User: The target is a pyridoxamine 5'-phosphate oxidase family protein from Gammaproteobacteria.

Target sequence: MTTEPTTESMTQSWRVLEQQAPTLASYGKTRLDGRVAYLATIRQSGWPRTHPVTPIIGAGRCFFFADPDSPKVKDLLNVGKYCLHCGMSDNSGSSGEFQITGVAVHVTDPQTRSEAEAVSNFRPATRFVLFELRLGEVLATAYPGGRADRQRWQAAPLS

Starting minibinder: MVEELFKKLGFDPSKYNLKDAQESFESYLEKNGKTESIEIDFKKFMVQYLSQNDEFDMYELQQ

In silico complex, binder last:
Amino acid sequence: MTTEPTTESMTQSWRVLEQQAPTLASYGKTRLDGRVAYLATIRQSGWPRTHPVTPIIGAGRCFFFADPDSPKVKDLLNVGKYCLHCGMSDNSGSSGEFQITGVAVHVTDPQTRSEAEAVSNFRPATRFVLFELRLGEVLATAYPGGRADRQRWQAAPLS
Amino acid sequence: MVEELFKKLGFDPSKYNLKDAQESFESYLEKNGKTESIEIDFKKFMVQYLSQNDEFDMYELQQ
């Protein structure tokens, strides 16, 4: 008897992205770390919802903090699947994109929370909850020299 | 202190825990440094701080 693959079994930490695709991870960090990005979640109804969040990338993980009463927390505690898209830097058409699809995991471990707080731009309120954004797929576009350079990464089991 | 900054940005201070916000803003300044404008510093902090709260008017801060 095999369990149906979960998004957790098909996702990896940010550290694995750093190890397997260091240039892509570096680009993702410049577009996401400490910057407002847009998180898509799934409501109980199945309809999507989109939220601004500020990802924090450090200690080999991609995190965000949220008010436990917010709709995004309710959505993610029900269904952890998400898509996160970086912000656009302008309307020039050449600002590039960085997008992650994966599973958000509620972090309750105090040491992991302490690590997230240490790499954060400010100390969040104690009552706020912490999620790790685990990665299933990354899509990125950059425009070096004006031409699109597209990259795709997918999680794979560690060898 | 943050109460006045909330008011200047057009937010209702009563919707926030002012002690928590003050401590977070002080932490932000410690980690990122102060500029010549406390209002600009607070605006930058608030963009990130609001994303931890409900789906609040983030686009108003970007105008």

Advisor: All structures and binding changes here are computed, not measured, with each outcome reflecting how a structure prediction model scores that variant's interface.

User: The first candidate swaps Q to I at position 48, in the binder's third helix. How does it do?

Advisor: It ranks worse than the start, which remains the working design. The model cannot place either version reliably on the target, so no contacts explain the drop.

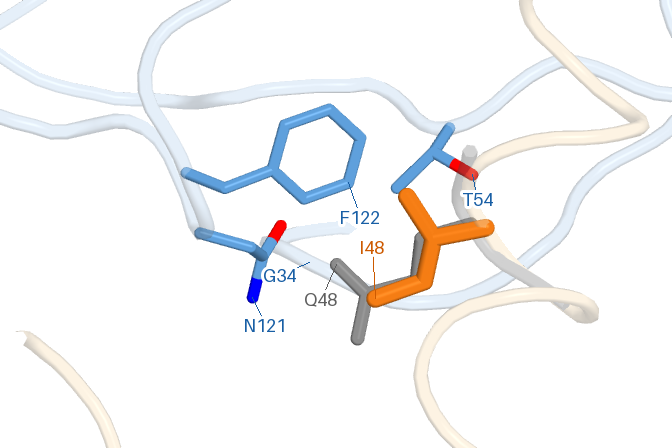
Q to I at position 48 near target T54, N121 and F122, with the old side chain gray, the new one orange and target residues blue. Throughout, dashed lines are the polar contacts of just the one model drawn; a bond that most other predictions lack is treated as absent in the text.

User: What about Q to V at position 48 with S to L at position 51, in the same helix?

Advisor: That scores below the start and is dropped. Both side chains become hydrophobic, but the binder's placement stays uncertain, and neither swap can be singled out.

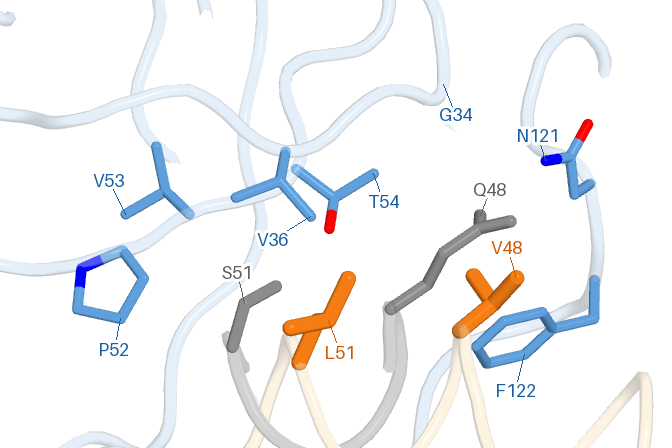
Q to V at position 48 and S to L at position 51, near target V36, V53, T54 and N121.

User: And Q to L at position 52, with D to N at position 57 in the fourth helix?

Advisor: This pair ranks better and becomes the working design. A well-defined complex now appears, with binder L52 nestled against the target's F65, F122 and F128 and hydrogen bonded, backbone to backbone, to its D67. Binder N57 makes no consistent contact. Leucine plausibly suits that aromatic patch better than polar glutamine, though the two swaps come together.

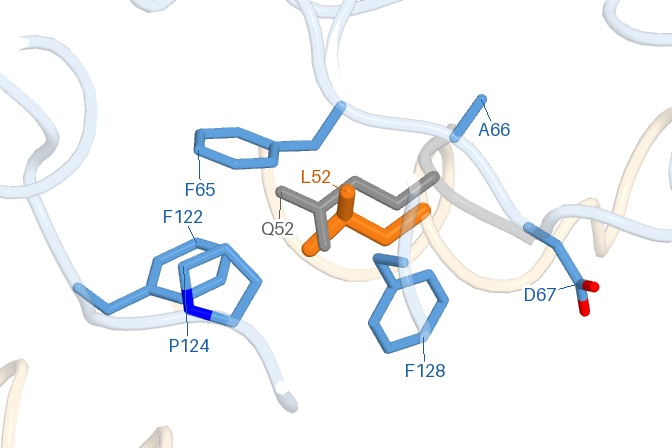
Q to L at position 52, near target F65, D67, F122 and F128.

User: Next come D to N at position 20 in the second helix, Q to T at position 48, and E to Q at position 60 in the fourth.

Advisor: The candidate is far inferior by the score, and the model no longer settles on a placement. In the working design, binder D20 touches target A125 and forms a salt bridge with R127, while binder Q48 lies against target T54 and N121, hydrogen bonding to the latter. Binder E60 has no regular partner. Losing the charge at 20 may matter, but the swaps are not separated.

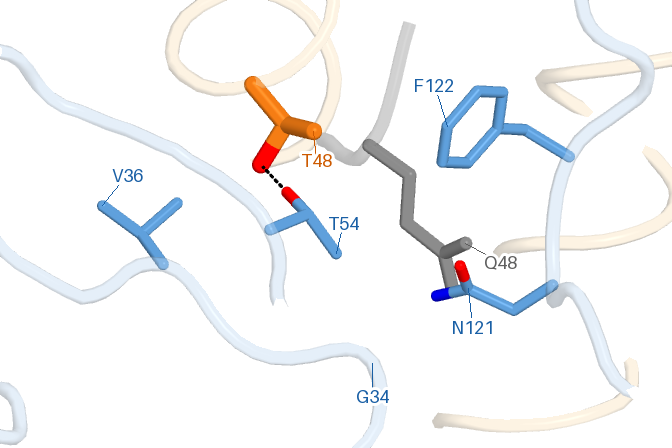
Q to T at position 48, near target T54, N121 and F122.

User: What does D to F at position 20 do alone?

Advisor: It makes a far poorer predicted binder, again without a reliable placement. Phenylalanine is bulky and cannot form a salt bridge with target R127. Together with the asparagine candidate, this suggests the position wants an acid.

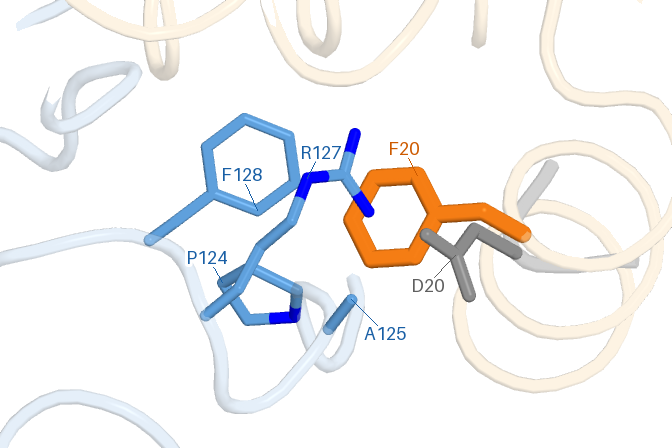
An overlay of D to F at position 20, near target P124, A125 and R127.

User: How about L to E at position 52?

Advisor: It ranks worse, so leucine stays. Glutamate keeps the contacts with the target's phenylalanines and the backbone bond to D67, while binder S27 and Y28 gain contact with target F122. The likely cost is placing a charge in a nonpolar patch.

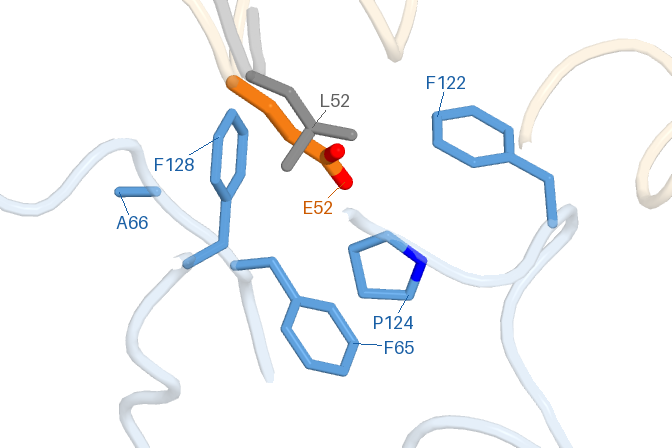
L to E at position 52, near target F65, F122 and F128.

User: Take S to F at position 24, in the second helix, with Q to N at position 48.

Advisor: The pair scores below the working design, and its placement becomes uncertain. Binder S24 had touched target F122 and hydrogen bonded to the backbone of R123. Phenylalanine lacks the hydroxyl, and the shorter asparagine at 48 may not reach target N121. Either could contribute.

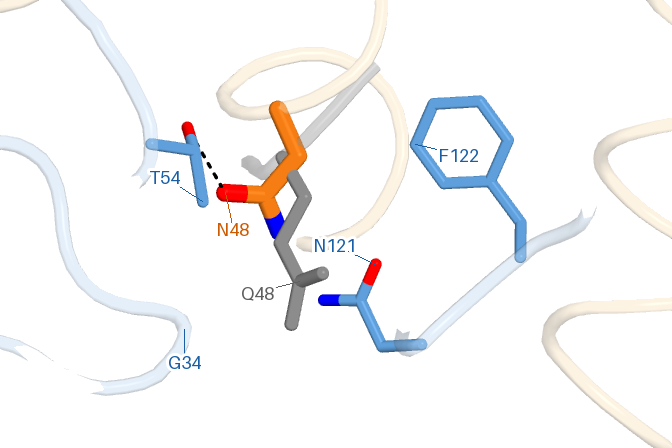
Q to N at position 48, near target T54, N121 and F122.

User: And S to T at position 51?

Advisor: Threonine is superior by the score and joins the working design. Like serine, it touches target V53 and hydrogen bonds to both the backbone and side chain of T54. It adds contact with target V36 and P52, plus a bond from its own backbone to K72. The extra methyl probably improves packing while the hydroxyl keeps its role. Nearby, binder D54 trades a hydrogen bond with target S70 for one with H51.

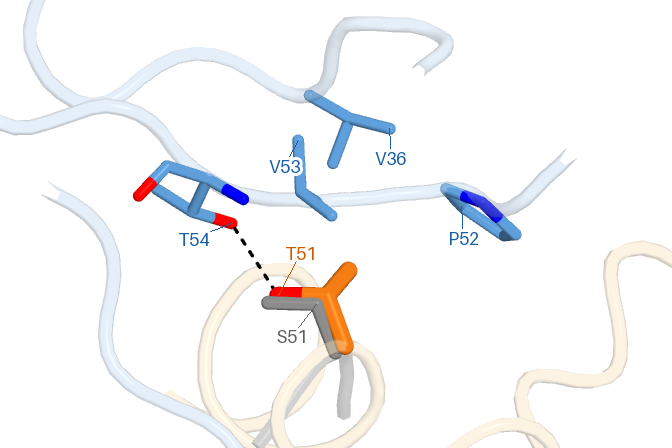
S to T at position 51, near target V36, P52, V53 and T54.

User: What happens with K to E at position 31, in the second helix, and Y to F at position 49, in the third?

Advisor: They rank far worse, leaving no dependable complex. Binder K31 had touched target N121 and hydrogen bonded to the backbone of E117 and S120. Glutamate cannot donate to backbone carbonyls, which may explain the loss. However, binder Y49, which rests against target F122, loses its hydroxyl at the same time.

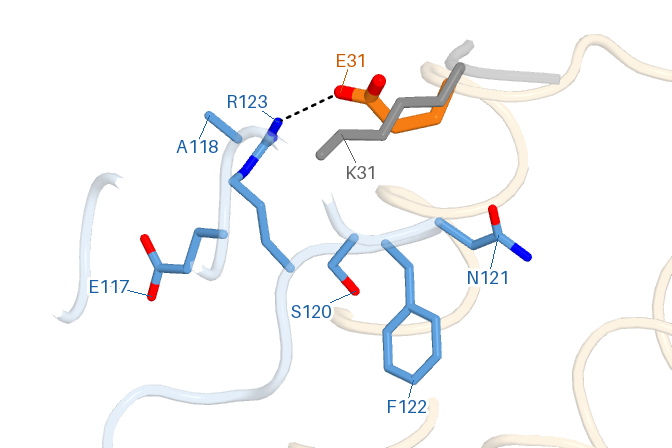
K to E at position 31, near target E117, S120 and N121.

User: How does N to F at position 53, in the third helix, fare?

Advisor: It gives a better predicted binder and is carried forward. Asparagine offered only a bond from its backbone to target K72. Phenylalanine instead lies against target D67 and F128, probably extending the hydrophobic contact beside binder L52.

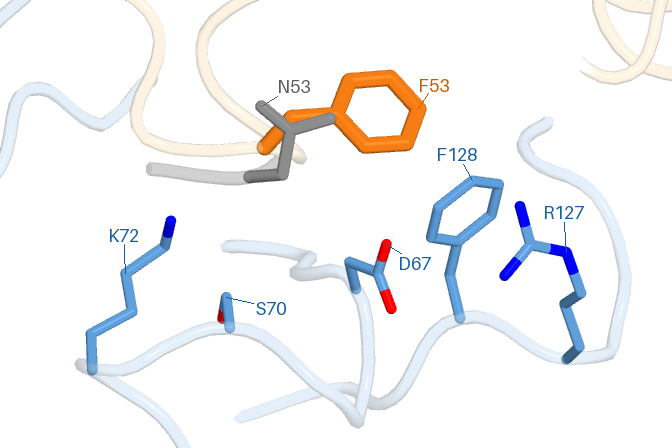
N to F at position 53, near target D67, K72 and F128.

User: Now S to A at position 27 in the second helix, Y to N at position 49, and F to E at position 53.

Advisor: This scores far below the working design, with no trustworthy placement. Binder S27 loses the hydroxyl that bonded to the backbone of target R123, and the rings that met target F122 and F128 both go. An acid at 53 might also be repelled by target D67. The individual costs are unknown.

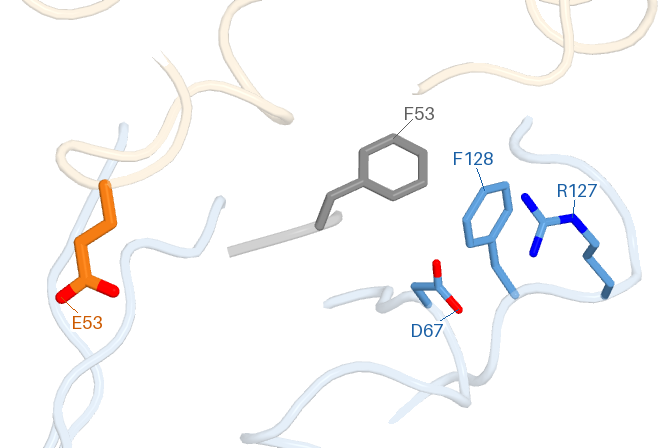
An overlay of F to E at position 53, near target D67, R127 and F128.

User: What about L to Y at position 52?

Advisor: Tyrosine ranks worse, and leucine remains. It keeps leucine's contacts and also reaches target P124, but binder E30 loses a salt bridge with target R123. The larger, more polar side chain may fit less comfortably despite touching more of the target.

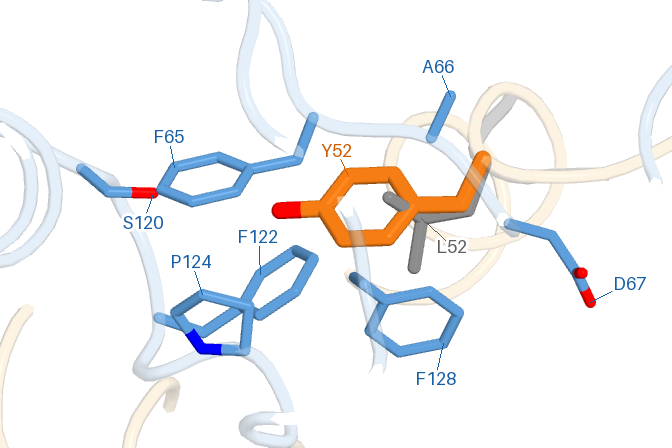
L to Y at position 52, near target F65, F122, P124 and F128.

User: And Q to I at position 48, this time on the current working design?

Advisor: It scores about level, so glutamine stays. Isoleucine still touches target T54 and N121, giving up the hydrogen bond to N121 and gaining contact with F122. These effects may roughly cancel. The same swap ranked worse on the start, so its effect depends on the rest of the binder.

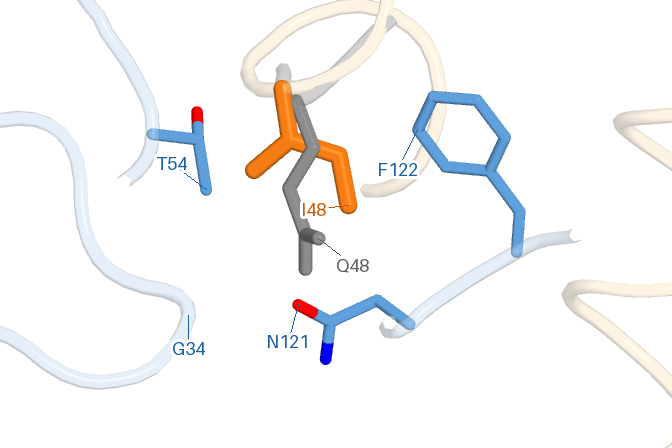
Q to I at position 48, near target T54, N121 and F122.

User: Consider L to F at position 9, in the first helix, with L to P at position 50, in the third.

Advisor: That is a far poorer predicted binder. Neither leucine had a steady partner on the target, nor does F9. The binder shifts, bringing its P50 against target F65, A66, F122 and F128, while its T51 loses contact with target V36, P52 and V53. Proline may distort the helix, though the swap at 9 could also contribute.

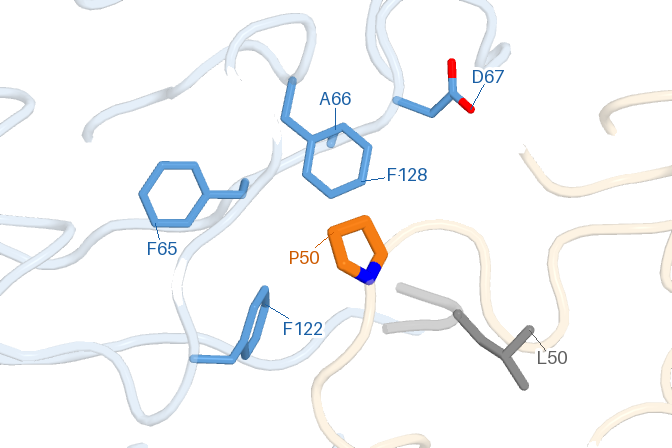
An overlay of L to P at position 50, near target F65, A66, F122 and F128.

User: What does M to E at position 58, in the fourth helix, do?

Advisor: The ranking is essentially unchanged, and methionine is kept. Glutamate touches target P71, where methionine had no consistent contact. Binder N57 also gains contact with target R49 and hydrogen bonds to H51 and the backbone of T50. The contacts don't explain why no benefit follows.

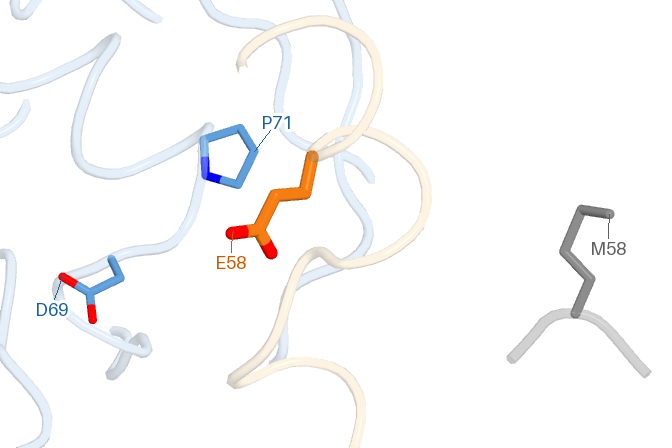
An overlay of M to E at position 58, near target D69 and P71.

User: And K to L at position 8, in the first helix?

Advisor: It ranks about the same and is not adopted. Neither side chain engages the target, which probably explains the indifference.

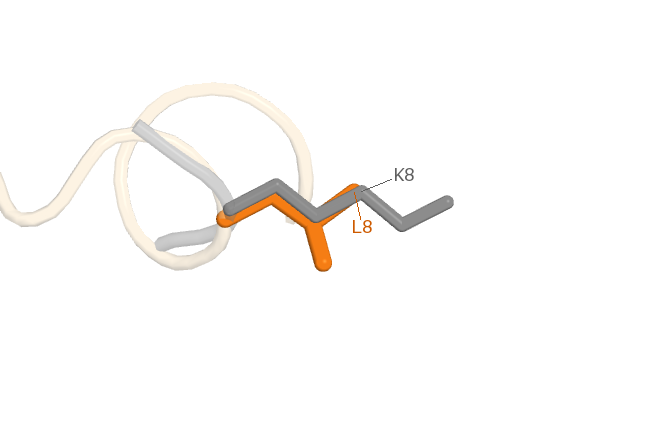
K to L at position 8, with no target residue close enough to draw.

User: How about L to Q at position 52 with Y to F at position 59, in the fourth helix?

Advisor: The pair is inferior by the score and is set aside. Glutamine keeps the backbone bond to target D67 and contact with F122 and F128, but loses F65. Binder E30 also loses its salt bridge with target R123. Position 59 makes no lasting contact either way, so the polar residue at 52 is the likelier cause.

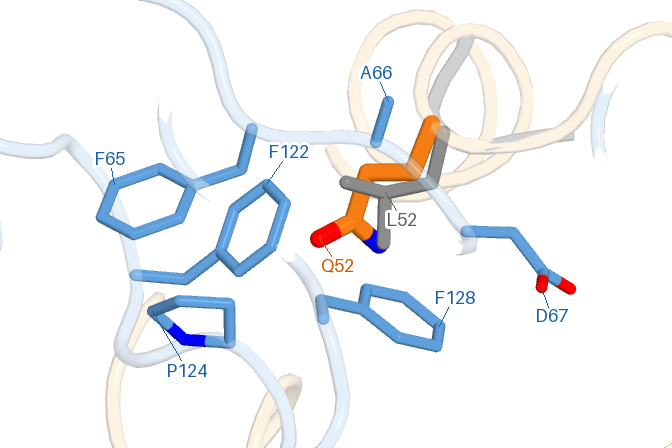
L to Q at position 52, near target F65, D67, F122 and F128.

User: What about D to E at position 20, Q to I at position 48, and E to F at position 55 in the fourth helix?

Advisor: This candidate scores above the working design and replaces it. Binder E20 keeps the A125 contact and the salt bridge to target R127, and now also lies along that arginine. Binder I48 again trades its hydrogen bond for contact with target F122, while position 55 has no steady partner before or after. Binder N57 engages target R49, T50 and H51, and binder D54 loses a salt bridge with target K72. Isoleucine alone was neutral, so the gain presumably involves the other swaps, separately or in combination.

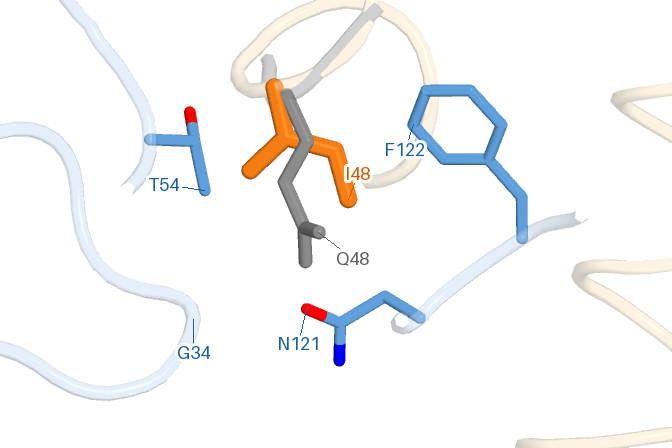
Q to I at position 48, near target T54, N121 and F122.

User: Which design is best overall?

Advisor: That one, which ranks far better than the start and has a confidently predicted interface. It carries E20, I48, T51, L52, F53, F55 and N57.

Its sequence: MVEELFKKLGFDPSKYNLKEAQESFESYLEKNGKTESIEIDFKKFMVIYLTLFDFFNMYELQQ

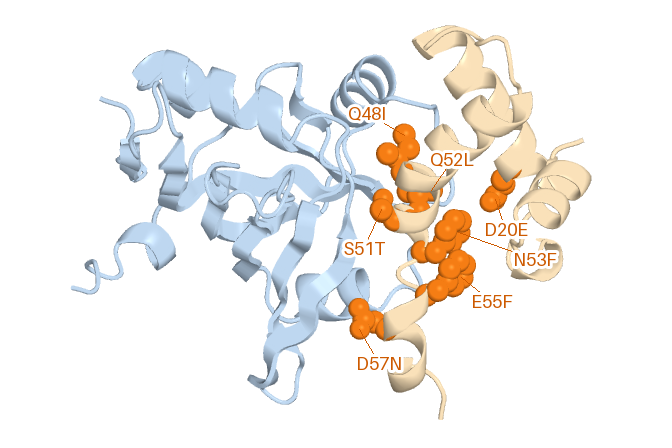
The final complex, with the target pale blue, the binder pale orange and side chains that differ from the start as orange spheres.

User: What does this target want from a binder?

Advisor: The predictions favor hydrophobic contact from the binder's third helix to the target's F65, F122 and F128. Leucine at 52 outranks the charged and larger alternatives tried, phenylalanine suits 53, and binder F45, I48 and Y49 also meet target F122, although glutamine does about as well at 48. At 51 they favor threonine, which combines packing with hydrogen bonds to target T54.

On the second helix, they favor an acid at 20 facing target R127. Serines at 24 and 27 and lysine at 31 bond to target backbone and look worth keeping, though they are only changed in combinations. Binder D54 and N57 add hydrogen bonds around target H51, and M58 and L61 rest against target P71.

The predictions argue against phenylalanine at 20 and charge or extra bulk at 52 and, less directly, against acids at 31 or 53 and proline in the third helix. Added contacts alone do not guarantee a better predicted binder.